# An antibody Fv against a cupin domain

The starting design was an antibody Fv modelled against a cupin domain-containing protein from a Chloroflexota bacterium. All structures and binding outcomes here were computed, not measured.

Target: MTGSNERLETSAWINPRQIAAAANVNGAVWSLTSSDLNMNVVVISADTPIQRHLNREVDVVVIAVAGEGIVLVDEDEYRLNPQEVLVIPVGAWRSVRPAGTSFSYMTIHRRRAGLWPTRKQ

Starting design: VH: QVQLVQSGSEVKKPGASVKVSCKASGYNFKYSHISWVRQAPGQGLEWMGWIHIAIGLTKYGNNLQGRVTVTTDTSTATAYMEVRSLTSDDTAVYYCARLGTPQLISTKTVWGQGTLVTVSS VL: DVVMTQSPLSLPVTLGQPASISCRSSQSLVTSDGESLLNWFQQRPGQSPRRLIYKASERSSGVPDRFSGSGSGTTFTLKISRVEAEDVGIYYCMQNYQFPLTFGQGTKVEIK

Structure prediction before any mutation:
Amino acid sequence: MTGSNERLETSAWINPRQIAAAANVNGAVWSLTSSDLNMNVVVISADTPIQRHLNREVDVVVIAVAGEGIVLVDEDEYRLNPQEVLVIPVGAWRSVRPAGTSFSYMTIHRRRAGLWPTRKQ
Amino acid sequence: QVQLVQSGSEVKKPGASVKVSCKASGYNFKYSHISWVRQAPGQGLEWMGWIHIAIGLTKYGNNLQGRVTVTTDTSTATAYMEVRSLTSDDTAVYYCARLGTPQLISTKTVWGQGTLVTVSS
Amino acid sequence: DVVMTQSPLSLPVTLGQPASISCRSSQSLVTSDGESLLNWFQQRPGQSPRRLIYKASERSSGVPDRFSGSGSGTTFTLKISRVEAEDVGIYYCMQNYQFPLTFGQGTKVEIK
């Protein structure tokens, strides 16, 4: 078991669609954190959208996995079908909701600086 | 604030080509997309084409396919639209605009000021 | 191509009175989340178009509330509750449901 924020020592293989289909809850149903990357598989329903929020640290890659999603990025509204990718720039306000009953997607971004210990010189 | 500023009016002979420029400011041009719309005198709006700048994907109106080319120069934040083999039926005001698309289902619209192209013998 | 058909093509109006413009699409514009991807633009004489309405009923920022959009699927309406002199111009519907993007023929609004 790796601790949070450690270097990834071995390859990690997942099938995001299988992970999302097996989930019994909404939210981040699988996560990987390493010294370089944060990854999540997220499942949401119409009742539990991702509320509007700001990311001040990183760009975020969003990859649609199952269902259709509506992603608001500042004033722009994107419709994402499975296999489509949206990159949300740092500093943009975003929200995510399903177009239908549910939406599953994966997020990938670099390590957030505020989560890593600062080295002393 | 986003602005689209177009090149000046042009007078062309039948059989010539015209290339209209559209310079964007106040916007991240590389990750944007631009539509081109024309309006013949006393006539309605006709969508001509579109480019997704980051990936170079283009779409064109069916009546203009083959004569119209949309391109960009990201170093100058400028989009271009060229119409070849001009006829008098191509006399129109040509607009660049940021419009919604099937994937960008809503966005803040912006229109250039228009470029009159007159085709006469 | 999605054909957009407007009526009427010419609309003489009286100041202070309501006006209504219709637009019909040759196929449904409804997305999976129930929104219709239909826009209304206004073009005042000598000016570039500006958007009034998107997603059939959403008013763009800065557009007066006398403008409203309604409809879903294939049939859409733009209403002006009380026409003002500045409302003179040509009004276009446009769909962004699929490429190519297509406009209606336009409705010219003039004061009687």

Numbering is sequential along each chain, and residues marked heavy or light belong to the antibody.

Heavy CDR-H3 lay along a target strand, with backbone hydrogen bonds from heavy Q103 to target R79 and from heavy I105 and S106 to target E77. Heavy R98 formed a salt bridge with target D76. Light CDR-L1 rested nearby, with light T31 against target R79, and light K55 reached in from CDR-L2. Each mutant was compared with the parent sequence, the best design up to that point.

## Light D to I at position 33 and K to R at position 55

Light D33 packed against target I70 and A99 and formed a salt bridge with R97, while light K55 paired with target E77. Each also lay near a like charge.

The computed verdict was a large loss, with no reliable bound structure. Isoleucine cannot form a salt bridge, a plausible cause, although the bulkier arginine may have contributed.

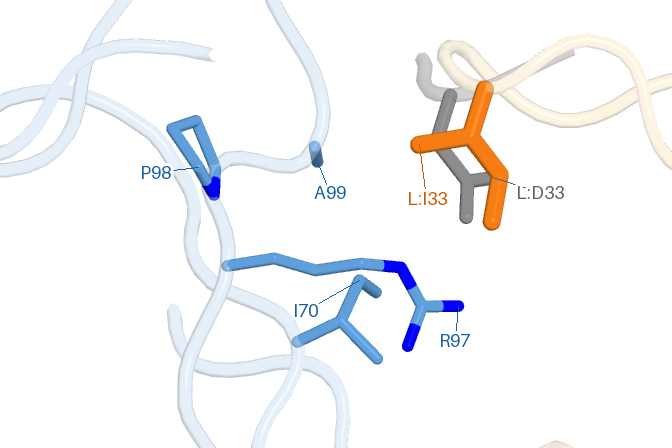
Light D to I at position 33 near target I70, R97 and A99, with the old side chain gray, the new one orange and the target blue. Here and below, any dashes link polar atoms that lie close in one sampled model; some don't hold up in repeat predictions, and the text doesn't count them.

## Heavy L to M at position 104, I to G at position 105 and S to T at position 106

Heavy L104 rested on target D76 and Y78, while heavy I105 and S106 gripped target E77.

On this prediction, binding became much weaker, and the model could not place the antibody with confidence. Flexible glycine may have loosened the backbone pairing, but the mutations were not separated.

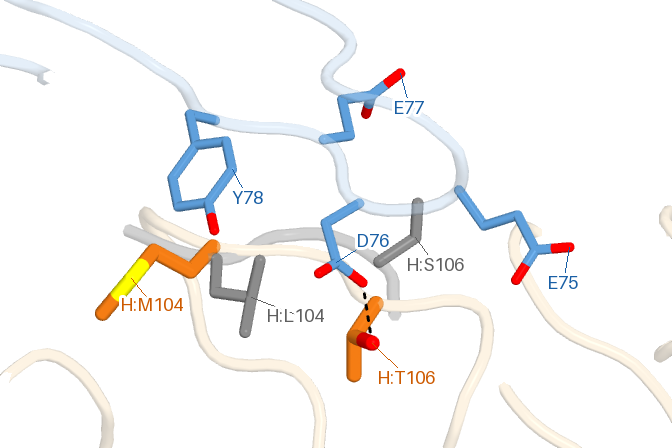
Heavy L to M at position 104 and S to T at position 106 beside target E75 to Y78.

## Heavy T to N at position 107; light D to V at position 33 and K to R at position 55

Heavy T107 hydrogen-bonded to target D76, and the two light residues held their salt bridges to target R97 and E77.

The model expected binding to fall and found no dependable pose. As in the first mutant, the lost aspartate and the added arginine were both suspects.

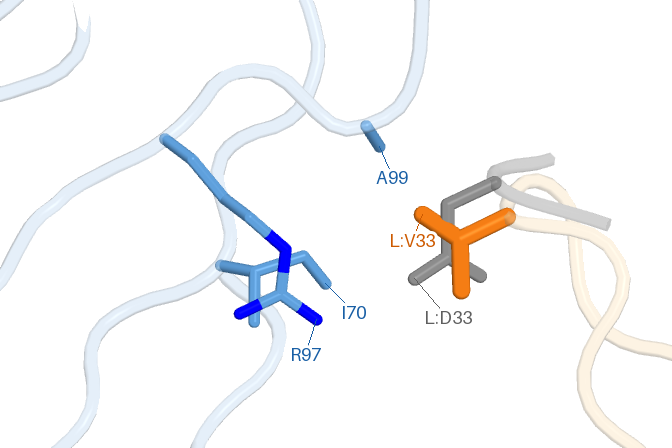
Light D to V at position 33 near target I70, R97 and A99.

## Heavy I to S at position 55, S to L at position 106 and T to A at position 107

Heavy I55, in CDR-H2, made no lasting target contact. Heavy S106 and T107 hydrogen-bonded to target E77 and D76, respectively.

This mutant was predicted to bind more tightly and became the parent sequence. Heavy S55 stayed out of contact, L106 only grazed target D76, and A107 packed against target E75 while its backbone bonded to D76. Heavy R98 and L104 both lost contact with D76. A small side chain at 107 may have let the loop settle closer, though no single mutation could be credited.

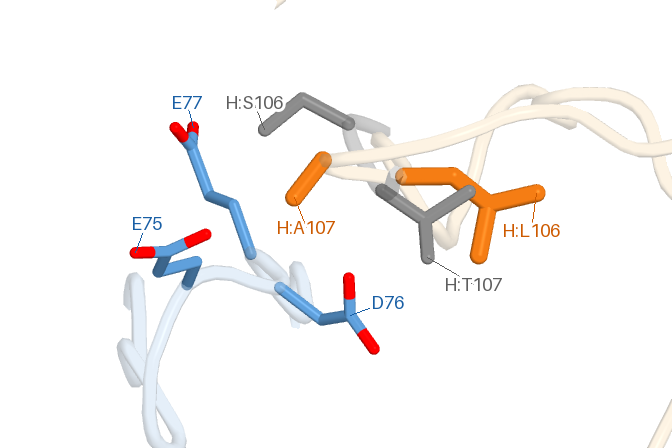
Heavy S to L at position 106 and T to A at position 107 beside target E75, D76 and E77.

## Light S to L at position 32

Light S32, in CDR-L1, hydrogen-bonded to target E68.

The computed outcome was positive for binding, and the mutation was kept. Leucine gave up that bond and packed against the target loop residues A99 and G100. Covering their exposed surface was probably worth more than a hydrogen bond that water could replace.

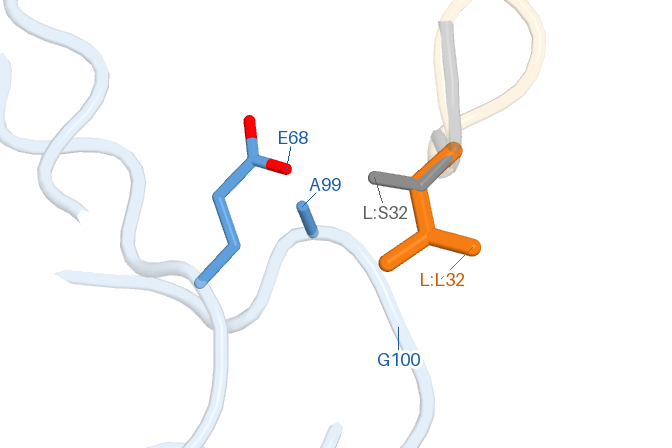
Light S to L at position 32 near target E68, A99 and G100.

## Light E to S at position 35

Light E35 only brushed target R79.

The predicted verdict was neutral, so the parent sequence stayed. Light S35 and T31 both gained hydrogen bonds to R79, perhaps just offsetting the lost charge attraction.

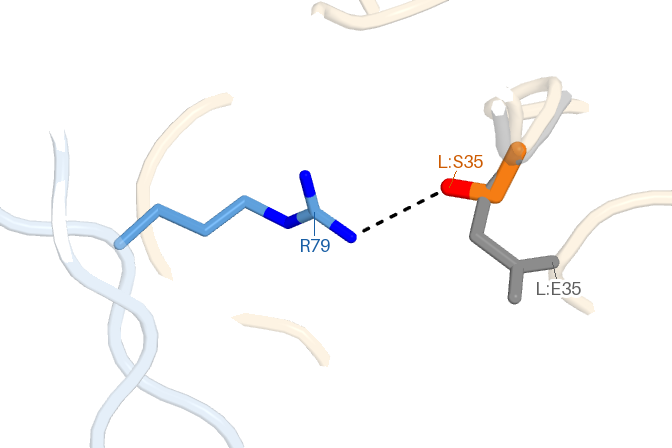
Light E to S at position 35 beside target R79.

## Heavy L to V at position 57

Heavy L57, in CDR-H2, had no persistent target contact.

On this prediction, binding was about the same, and the mutation was not kept. Valine also stayed clear of the target, which probably explains the indifference, although heavy I105 gained packing against target R79.

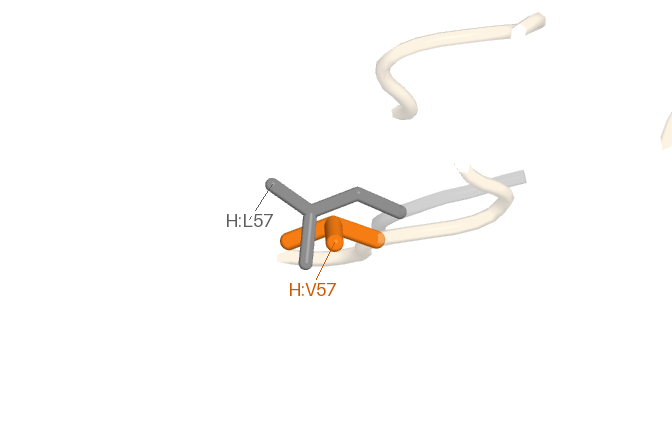
Heavy L to V at position 57, with no target residue close enough to draw.

## Heavy I to T at position 105 and A to S at position 107; light K to D at position 55

Heavy I105 lay against target E77, heavy A107 met target E75 and D76, and light K55 paired with E77.

The model expected binding to fall sharply and gave no trustworthy pose. Aspartate would face E77 with a like charge, a likely penalty, though both heavy mutations also put polar groups at packing sites.

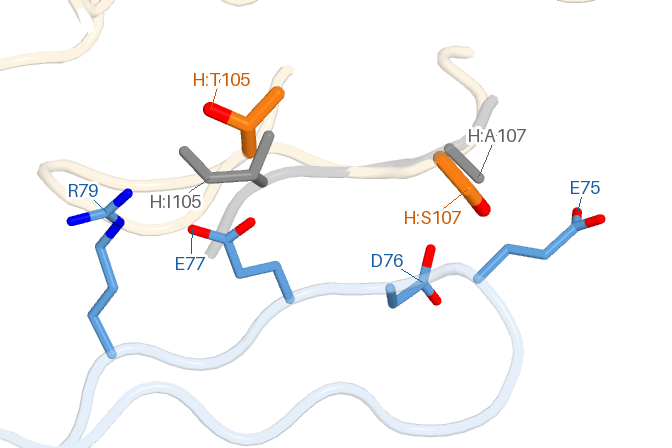
Heavy I to T at position 105 and A to S at position 107, laid onto the earlier design's pose near target E75, D76, E77 and R79.

## Heavy A to P at position 107

Heavy A107 packed against target E75 and bonded through its backbone to D76.

The mutant was predicted to bind far less tightly, and its placement was uncertain. Proline lacks an amide hydrogen and restricts the backbone, either of which could have disrupted that bond.

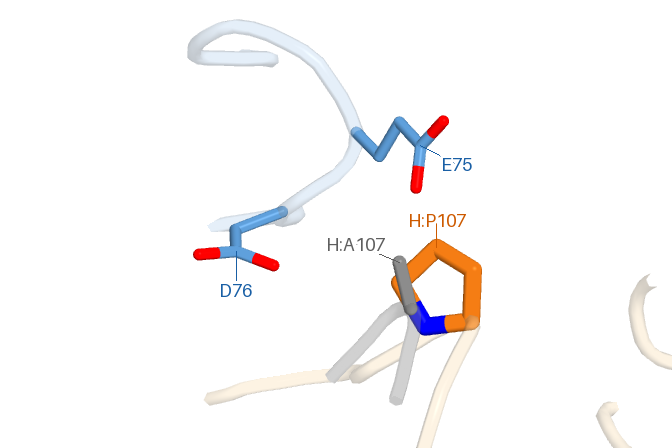
Heavy A to P at position 107 beside target E75 and D76.

## Heavy L to W at position 104, I to K at position 105 and A to N at position 107

These CDR-H3 residues packed against target Y78, E77 and E75, respectively.

The computed outcome was strongly negative, with no convincing complex. Lysine might seem suited to an acidic strand, but the combined bulk may have crowded the backbone pairing.

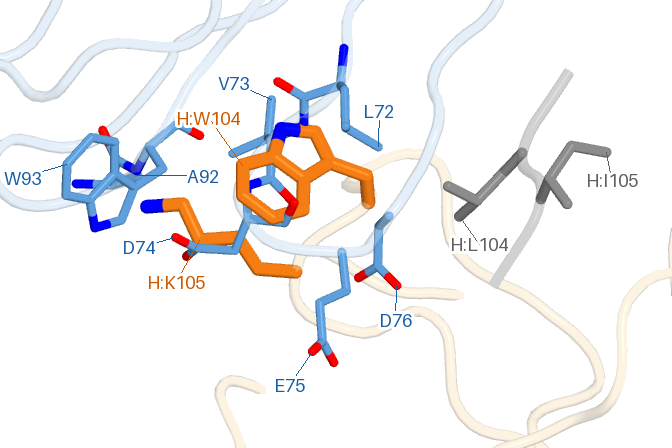
Heavy L to W at position 104 and I to K at position 105, laid onto the earlier design's pose near target L72 to D76, A92 and W93.

## Heavy A to N at position 107; light D to E at position 33

Heavy A107 touched target E75 and D76. Light D33 by now formed salt bridges with both target R79 and R97.

The modelled verdict was a large loss. Heavy N107 kept alanine's contacts and added a hydrogen bond to E75, but heavy I105 stopped packing against target E77. Light E33 retained target R79 and A99, lost R97 and I70, and approached the like-charged E68. The longer side chain probably misplaced the charge, although asparagine may have shared the blame.

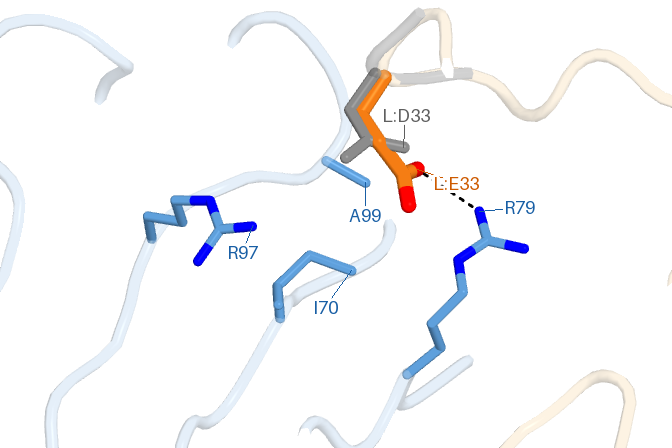
Light D to E at position 33 near target I70, R79, R97 and A99.

## Heavy L to H at position 106

Heavy L106 made only glancing contact with target D76.

On this prediction, binding became much weaker, with no credible pose. So faint a contact did not explain the result; the histidine ring may have disturbed the loop's shape.

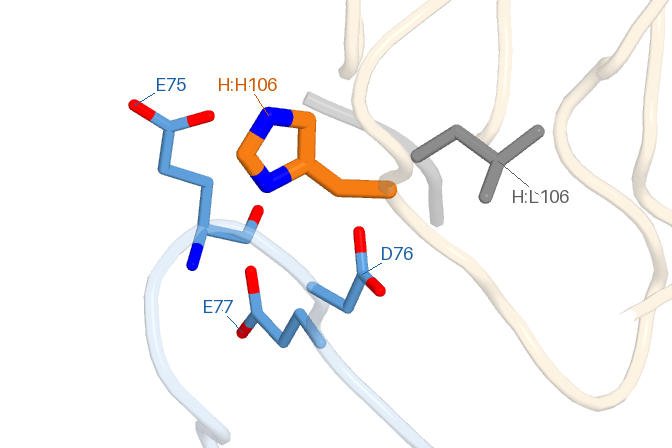
Heavy L to H at position 106 beside target E75, D76 and E77.

## Heavy H to T at position 33 and A to L at position 54

Neither heavy H33, in CDR-H1, nor heavy A54, in CDR-H2, touched the target consistently.

The model expected binding to rise, and both mutations entered the parent sequence. Neither new residue made steady contact, but light D33 no longer lay close to the like-charged target E77. The contacts left the gain largely unexplained, and any effect was presumably indirect.

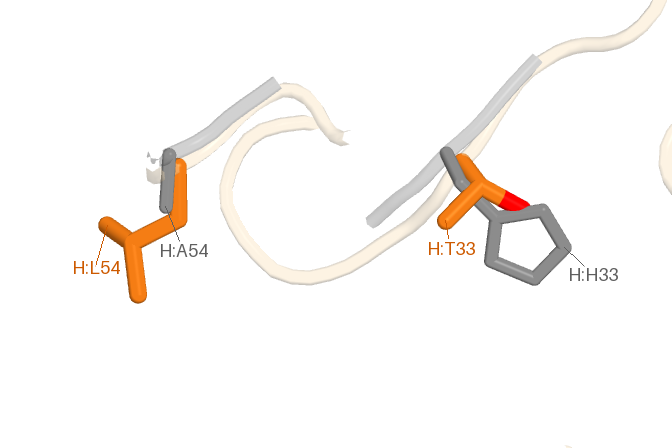
Heavy H to T at position 33 and A to L at position 54, with no target residue close enough to draw.

## Light D to Y at position 33

Light D33 bridged target R79 and R97 while packing against I70 and A99.

The mutant was predicted to bind far less tightly and could not be placed reliably. Together with the earlier substitutions, this isolated mutation suggested that the site needed a short acidic side chain.

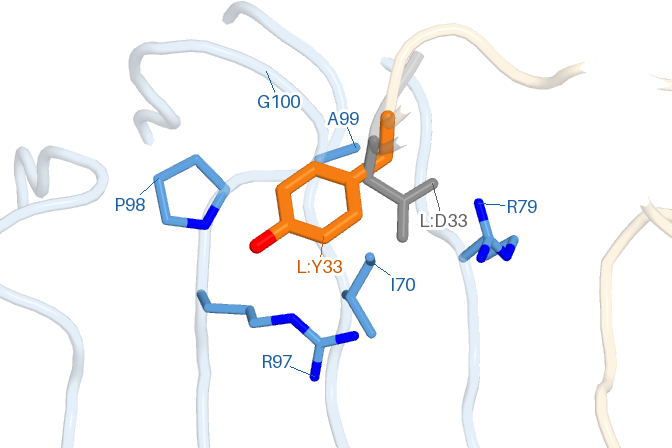
Light D to Y at position 33 near target I70, R79 and R97 to G100.

## Heavy L to F at position 104 and A to G at position 107; light D to V at position 33

Heavy L104 and A107 packed against target Y78 and E75, and light D33 held both target arginines.

The computed outcome was strongly negative, and the binding mode was unresolved. Losing the aspartate may have sufficed, so the heavy mutations could not be judged.

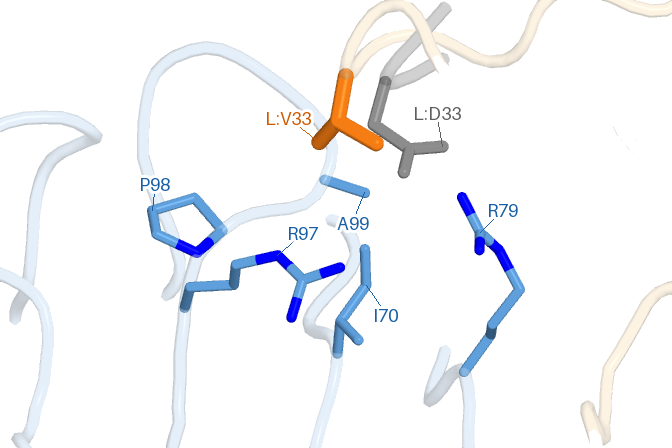
Light D to V at position 33 near target I70, R79, R97 and A99.

## What the target favored

The best design carried heavy T33, L54, S55, L106 and A107 and light L32. It had a confidently modelled interface and was predicted to bind far better than the starting design.

Final design: VH: QVQLVQSGSEVKKPGASVKVSCKASGYNFKYSTISWVRQAPGQGLEWMGWIHILSGLTKYGNNLQGRVTVTTDTSTATAYMEVRSLTSDDTAVYYCARLGTPQLILAKTVWGQGTLVTVSS VL: DVVMTQSPLSLPVTLGQPASISCRSSQSLVTLDGESLLNWFQQRPGQSPRRLIYKASERSSGVPDRFSGSGSGTTFTLKISRVEAEDVGIYYCMQNYQFPLTFGQGTKVEIK

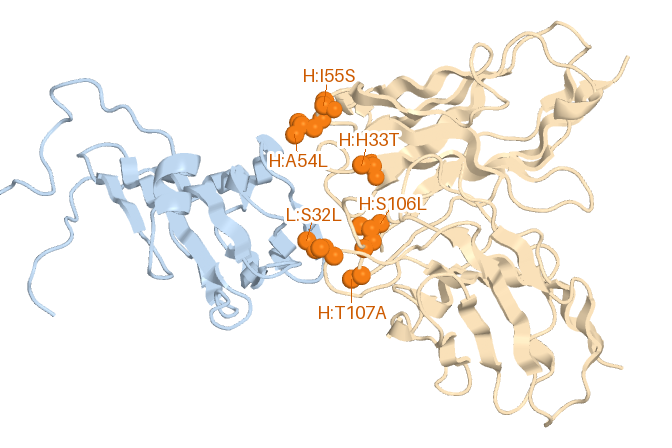
The final complex, with the target pale blue, the antibody pale orange and side chains that differ from the start as orange spheres.

The predictions favored a CDR-H3 backbone bonded to target D76, E77 and R79 through heavy A107, I105 and Q103. Nonpolar side chains accompanied it: leucine at heavy 104 on target Y78, isoleucine at heavy 105 on E77 and a small alanine at heavy 107 on E75.

On the light chain, they favored aspartate at 33 for target R79 and R97, leucine at 32 over A99 and G100, and lysine at 55 opposite E77, although that lysine was never changed alone.

They argued against replacing light D33, even with glutamate, and against proline at heavy 107 or histidine at heavy 106. Bulky or flexible replacements in CDR-H3 also fared poorly in combination, and extra hydrogen bonds did not by themselves ensure stronger predicted binding.